The starting design is a 74-residue minibinder that lays its first and third helices against a COQ10 START domain-containing protein from Rhodococcus rhodnii.

Target: MIWIRHSGVTAVPAPLAFEYVSDHWYVPDWMFGLSRFDPVGDVERGLGAKYAASLKLGPKVFEATVRTTEWTENELFVLETVDGFAHSSRWHFEAVSPDETRLNVEFGYGLPGGLAGKALGKLVEPMVGEAVRRTESELRTKLEARYYAD

Starting design: MSESDDDKDSIKERLKEQLRRLIAWLKEKAGDDKRAQEAVEKFEEKADEVEDYDEYLEVLAHVLYFALYVLENN

In silico complex, binder last:
């Protein structure tokens, strides 16, 4: 699996940032390419929660079910694919001050096709990095707009 | 923002170059597949026309789809 790391600071307290980012309802609003992120089963939030995700690339929709495999309230959650396209992401919330949060994101992906898929995955690493940066920027914009709204 | 024009041009050229590298890879892997080669020519045009990040991501998504298609059919 290929990993992209990105860090950014948002002018929002860590509990509010964590609440927004980890809420499945909002994920399609800021996650690049994601058209669906719906809970599956009885647990809709926190450790063990599963979500059906749909990722659109051009005319094709790729499906996955992801599960929350780590959860520390207001600090950390980790998502990992249990079925479908290979993905793992770690979302770490570090309070820099009472009104400022550093969001540290580790985004992992794997492509099918053995050695050729691995080669393509490495080739697109900078491009996936751009998508992660865009996603974090969009997230920060929406989060700050939400927190500082009249 | 006094420095943004130079930064925007540098970022734009970096994004275009990234797309060109992926498209060149696709062209190589597509071989004699006429459907894929016709897509490559169109992607080359679209990549040169990229003006901002949203256009970059849209072109990237389509090129990546074809790259995955080629991997599945080769």
């Amino acid at each position: 699996m290929i990993w992209i790391r990105h860090s950014g600071v948002t002018a929002v307290p860590a509990p509010l940032a964590f609440e927004y980012v980890s809420d499945h309802w909002y994920v399609p609003d800021w996650m690049f390419g994601l058209s669906r992120f719906d809970p599956v089963g009885d647990v809709e939030r926190g450790l063990g929660a599963k979500y059906a995700a749909s990722l659109k690339l051009g005319p094709k929709v790729f499906e996955a079910t992801v599960r929350t495999t780590e959860w520390t309230e207001n600090e950390l959650f980790v998502l990992e694919t249990v079925d479908g396209f290979a993905h793992s992401s770690r979302w770490h919330f570090e309070a820099v001050s009472p009104d400022e949060t550093r969001l540290n994101v580790e985004f992992g992906y794997g492509l099918p096709g053995g050695l050729a898929g691995k080669a393509l995955g490495k080739l697109v690493e900078p491009m996936v990095g751009e998508a992660v940066r865009r996603t974090e920027s969009e997230l920060r914009t929406k989060l700050e707009a939400r927190y500082y709204a009249d | 923002m006094s420095e943004s024009d130079d930064d925007k041009d540098s970022i734009k050229e970096r994004l275009k170059e990234q797309l060109r590298r992926l498209i060149a890879w696709l062209k190589e892997k597509a071989g004699d597949d006429k459907r894929a080669q016709e897509a490559v020519e169109k992607f080359e045009e679209k990549a040169d026309e990229v003006e901002d990040y949203d256009e970059y991501l849209e072109v990237l998504a389509h090129v990546l789809y074809f790259a995955l298609y080629v991997l599945e059919n080769n």

Helix 1 follows a helical stretch of the target from L120 to E130, while helix 3 also reaches the target's strands and loops around L57 to F62. All structures and binding effects here are computed, not measured. Replacements are always in the binder, and the starting design serves as the first lead.

## Position 53

Binder Y53 hydrogen-bonds to target E130 and rests against R134. Should you expect Y53F to leave binding intact, or change it?

Predicted binding changes for the worse. Phenylalanine still touches both residues and adds target F32, but the hydroxyl's lost hydrogen bond probably matters more.

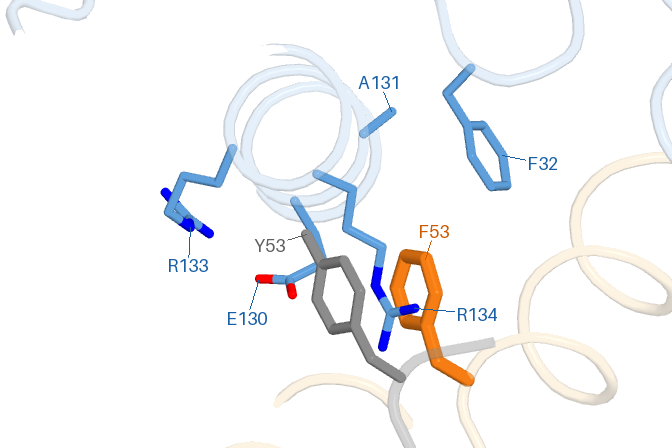
Y53F near target F32, E130 and R134, with the old side chain gray, the new one orange and target residues blue. Each close-up shows one of several predicted models, with close polar atoms joined by dashes; some don't hold up in repeat predictions, and the text doesn't count them.

## Positions 18 and 62

Binder Q18 lies against target P126 and M127, and binder H62 against target G58. Is the Q18A/H62T mutant a stronger binder than the current lead, or a weaker one?

Neither; it is predicted to bind equivalently. Alanine keeps P126 and threonine only grazes G58 and P59, suggesting neither original side chain is essential. The lead stays.

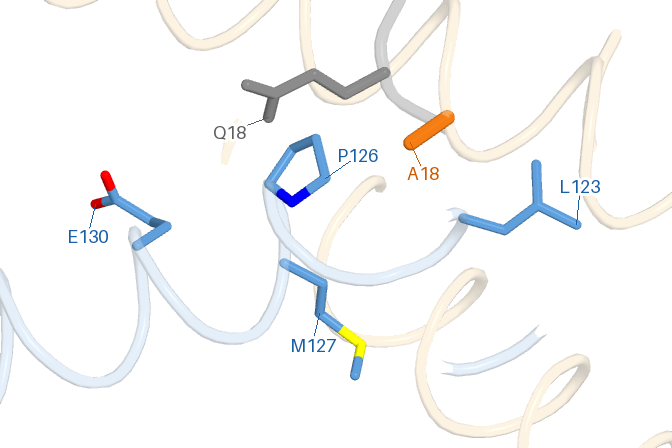
Q18A beside target L123, P126, M127 and E130.

## Position 25

Binder W25 covers target L120 and L123. Is W25L a poorer binder than the current lead?

Yes, far poorer in prediction, with no reliable bound arrangement. Leucine is hydrophobic too, but this patch may need a broad aromatic face.

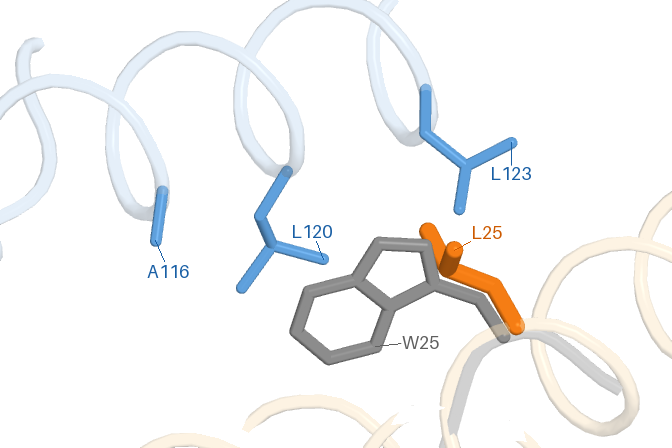
W25L laid onto the earlier pose, near target A116, L120 and L123.

## Position 68

Binder L68 sits against target F62 and P112. Would L68H preserve binding, or alter it?

Modelled binding worsens, and the mutant's placement is uncertain. A polar imidazole probably suits these nonpolar neighbors poorly.

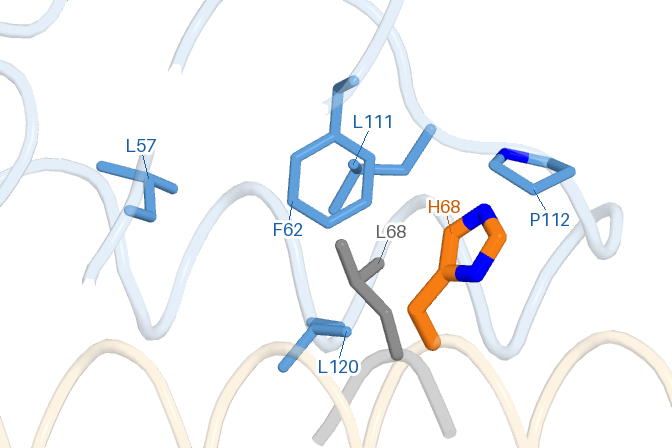
L68H among target F62, L111, P112 and L120.

## Position 15

Binder L15 touches target E130. Which better describes L15E, stronger or weaker than the current lead?

Neither; computed binding is about the same, so the lead stands. Glutamate forms a salt bridge with target R134 but approaches the like-charged E130, and the effects may cancel.

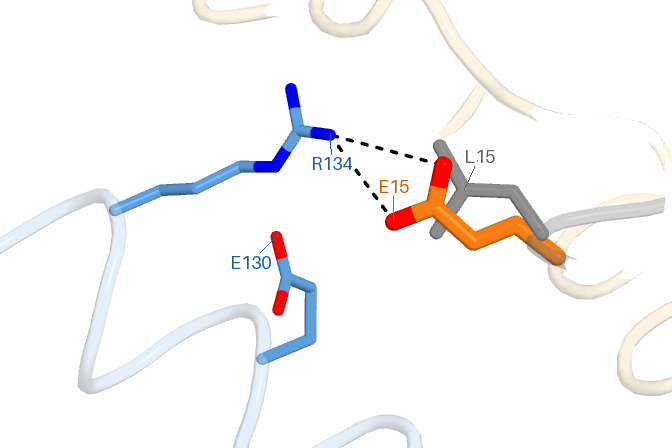
L15E with target E130 and R134.

## Position 61

Binder A61 meets target L57. Does A61L bind less well than the current lead?

Yes, it is predicted to bind much less well, and no convincing pose emerges. There is probably too little room here for leucine.

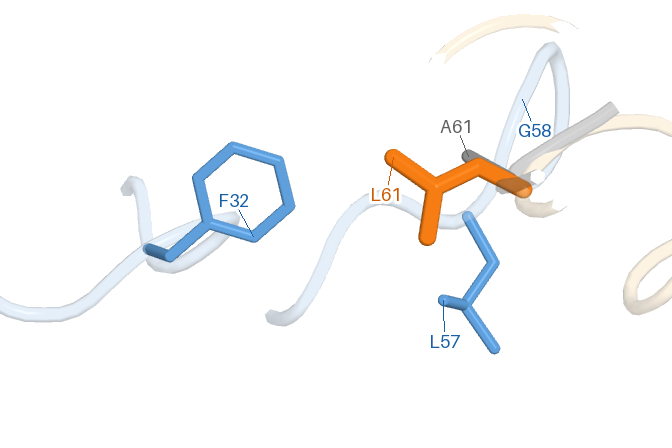
A61L near target F32, L57 and G58.

## Positions 18, 54 and 67

Binder Q18 contacts target P126 and M127, binder D54 forms a salt bridge with target R134, and binder A67 touches target L120. Should you expect Q18K/D54L/A67G to leave binding unchanged?

Predicted binding falls sharply, leaving no dependable pose. A new charge beside nonpolar residues, a lost salt bridge and a helix-loosening glycine could each contribute; none is tested alone.

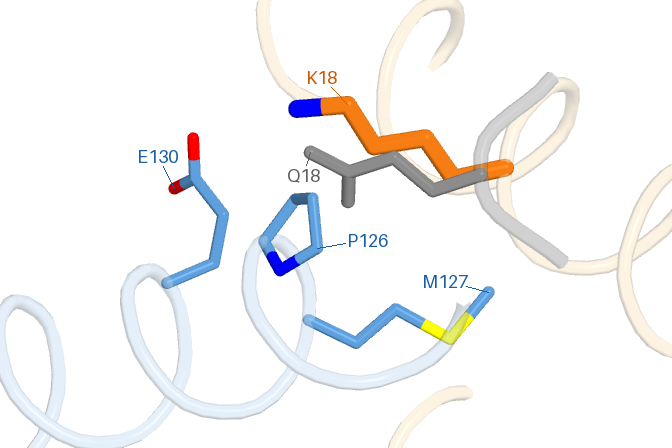
Q18K beside target P126, M127 and E130.

## Position 61 again

Binder A61 presents its methyl group to target L57. Is A61G stronger or weaker than the current lead?

It is a stronger binder in prediction and becomes the lead. Glycine only brushes target L57, K60 and F62, while binder Y53 gains target F32 and binder L64 gains target F62. Together with A61L, this suggests that less bulk lets helix 3 settle better.

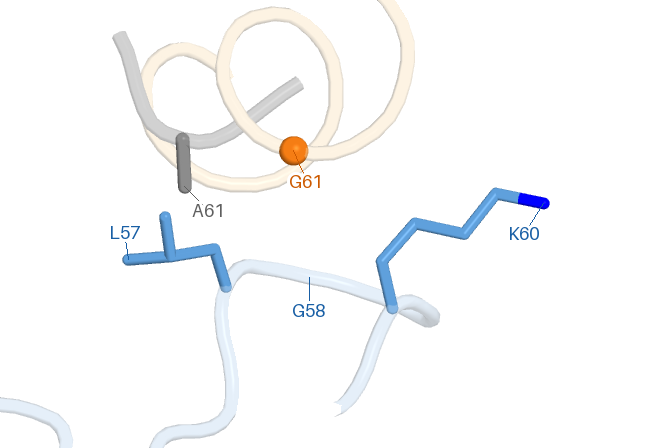
A61G near target L57, G58 and K60.

## Position 1

Binder M1, in a terminal loop, has no lasting target contact. Is M1S a poorer binder than the current lead?

No, it is predicted to be equivalent and is not kept. Serine makes no steady contact either.

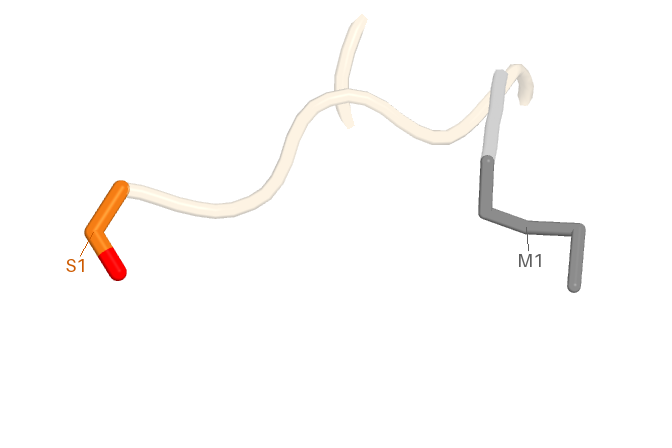
M1S, with the old binder laid onto the new pose and no target residue close enough to draw.

## Position 71

Binder L71 rests on target A116 and L120. Will L71I leave binding intact, or change it?

Computed binding changes for the better, making this the new lead. Isoleucine keeps both contacts and adds target G113, so branching nearer the backbone may fit this surface better.

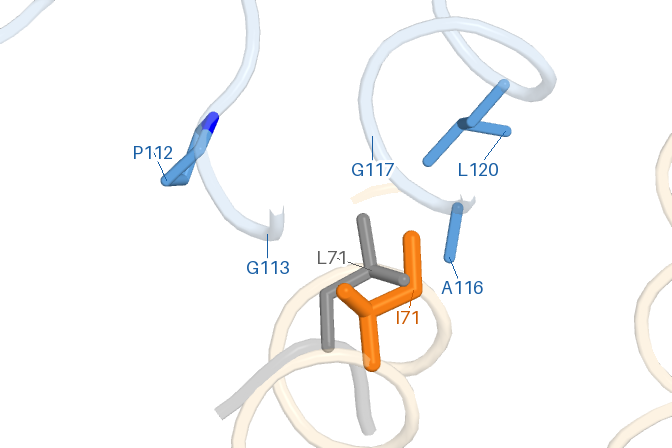
L71I near target G113, A116 and L120.

## Positions 5, 25 and 57

Binder D5 has no steady target partner, W25 covers target L120 and L123, and binder L57 now only skims target L57 and G58. Is D5P/W25F/L57Y stronger or weaker than the current lead?

Neither; modelled binding is similar, and the lead stays. Proline remains uninvolved, phenylalanine keeps both leucines, and tyrosine meets target F32 and hydrogen-bonds to the A131 backbone. Binder Y53 loses target F32 and R134, perhaps offsetting those gains.

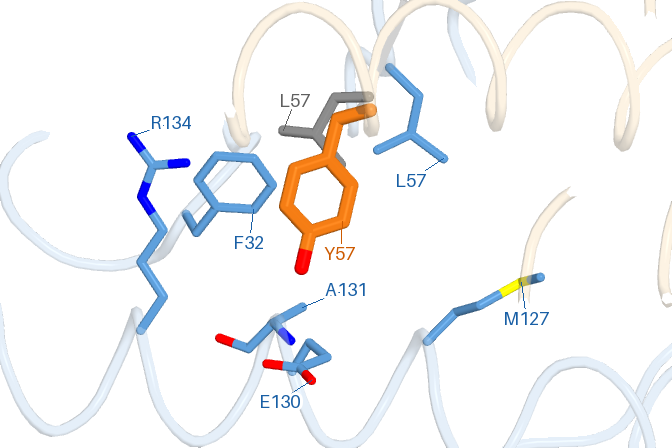
L57Y among target F32, A131 and R134.

## Position 1 again

Binder M1 still lacks a steady target partner. Does M1S bind more poorly than the current lead?

No, predicted binding is again equivalent, as fits a residue outside the interface. Methionine stays.

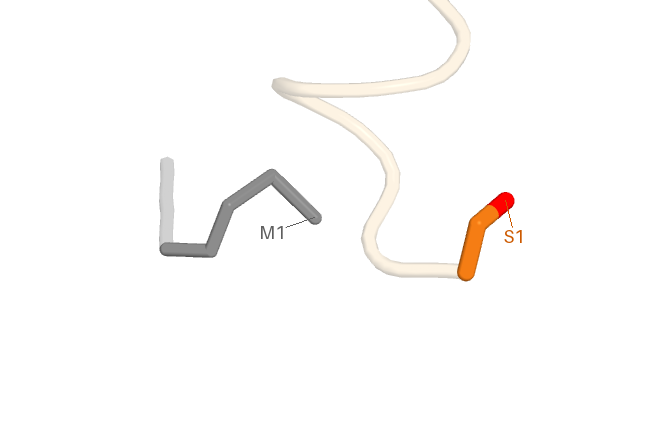
M1S, with the old binder overlaid on the new pose and no target residue near enough to show.

## Positions 1, 22 and 25

Binder M1 is off the interface, L22 touches target L123, V124 and M127, and W25 covers target L120 and L123. Should you expect M1S/L22I/W25F to preserve binding, or change it?

Predicted binding improves, and all three replacements enter the lead. Phenylalanine spreads across target A116, A119, L120 and L123, while isoleucine keeps only L123 and binder R14 loses its salt bridge to target E130. Since M1S alone is neutral, the gain probably comes from repacking at 22 and 25, whose shares cannot be separated.

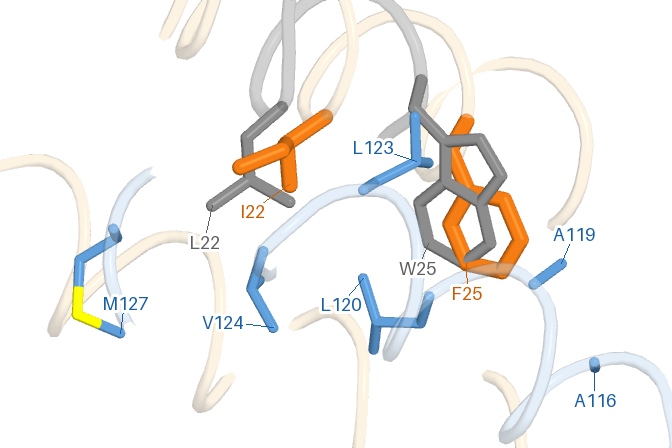
W25F and L22I along target A116, A119, L120, L123, V124 and M127.

## Positions 71 and 72

Binder I71 touches target G113 and A116, and binder E72 touches target P112. Which describes I71Y/E72W, stronger or weaker than the current lead?

Weaker, by prediction. Neither new ring holds a steady contact, and binder L68 loses target F62. One or both rings may be too bulky here.

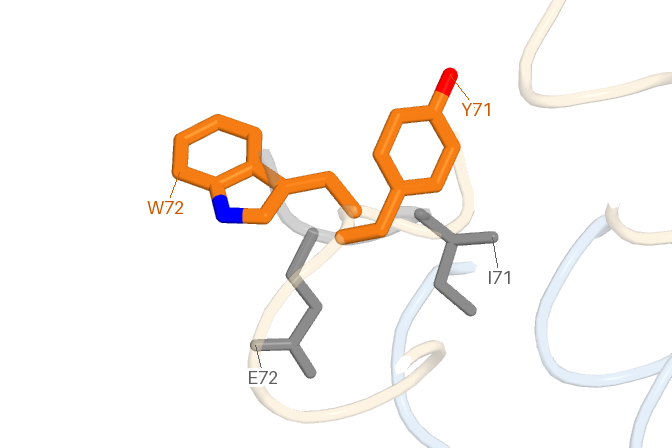
I71Y and E72W, with the old binder laid onto the new pose and no target residue close enough to draw.

## Positions 18, 21 and 64

Binder Q18 meets target P126, R21 grazes target L123, and L64 nestles against target F62 and L120. Is Q18A/R21E/L64E a poorer binder than the current lead?

Yes, it is predicted to be far poorer, with no trustworthy pose. Burying glutamate at 64 among hydrophobic residues is a plausible cause, especially as an earlier mutant tolerates Q18A, but R21E may contribute too.

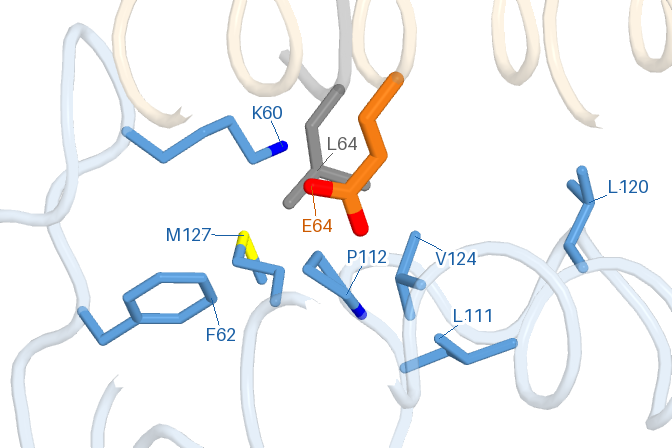
L64E among target F62, L120, V124 and M127.

## Positions 60 and 68

Binder L60 touches target M127, and L68 contacts target F62, L111, P112 and L120. Would L60F/L68I leave binding intact, or change it?

Modelled binding changes for the better, and both replacements are kept. Phenylalanine spans target V124 and M127, while isoleucine retains only P112. The larger ring may fill space along the target helix, though neither replacement is tested alone.

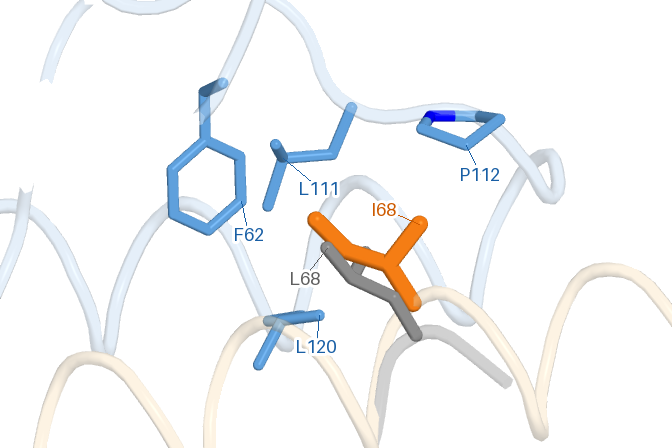
L68I near target F62, L111, P112 and L120.

## What the target wants

The best design overall carries M1S, L22I, W25F, L60F, A61G, L68I and L71I. It is predicted to bind far better than the start, with a confidently modelled interface.

Final design: SSESDDDKDSIKERLKEQLRRIIAFLKEKAGDDKRAQEAVEKFEEKADEVEDYDEYLEVFGHVLYFAIYVIENN

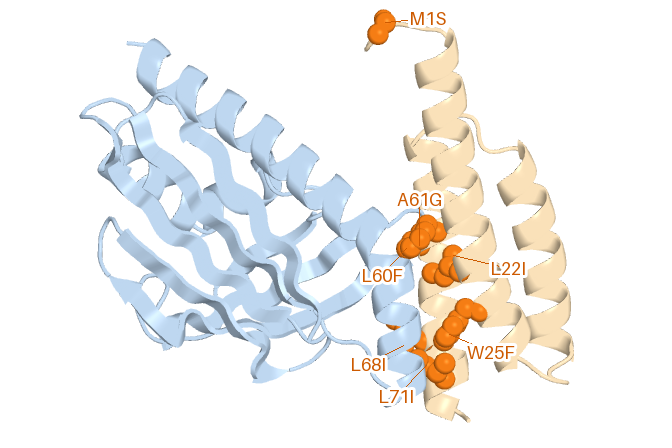
The final complex, with the target pale blue, the binder pale orange and side chains differing from the start as orange spheres.

The predictions favor hydrophobic coverage of the target helix from A116 to M127 and of nearby F62 and P112. On the binder, that means an aromatic ring at 25, isoleucine at 71, and nonpolar side chains at 22, 60, 64 and 68, with phenylalanine at 60 in the best combination. They also favor glycine at 61 and tyrosine over phenylalanine at 53, beside target E130 and R134. Binder positions 1 and 15 appear more forgiving.

The predictions argue against bulk at 61, leucine at 25, histidine at 68, large rings at 71 and 72 together and, less certainly, a charge at 64.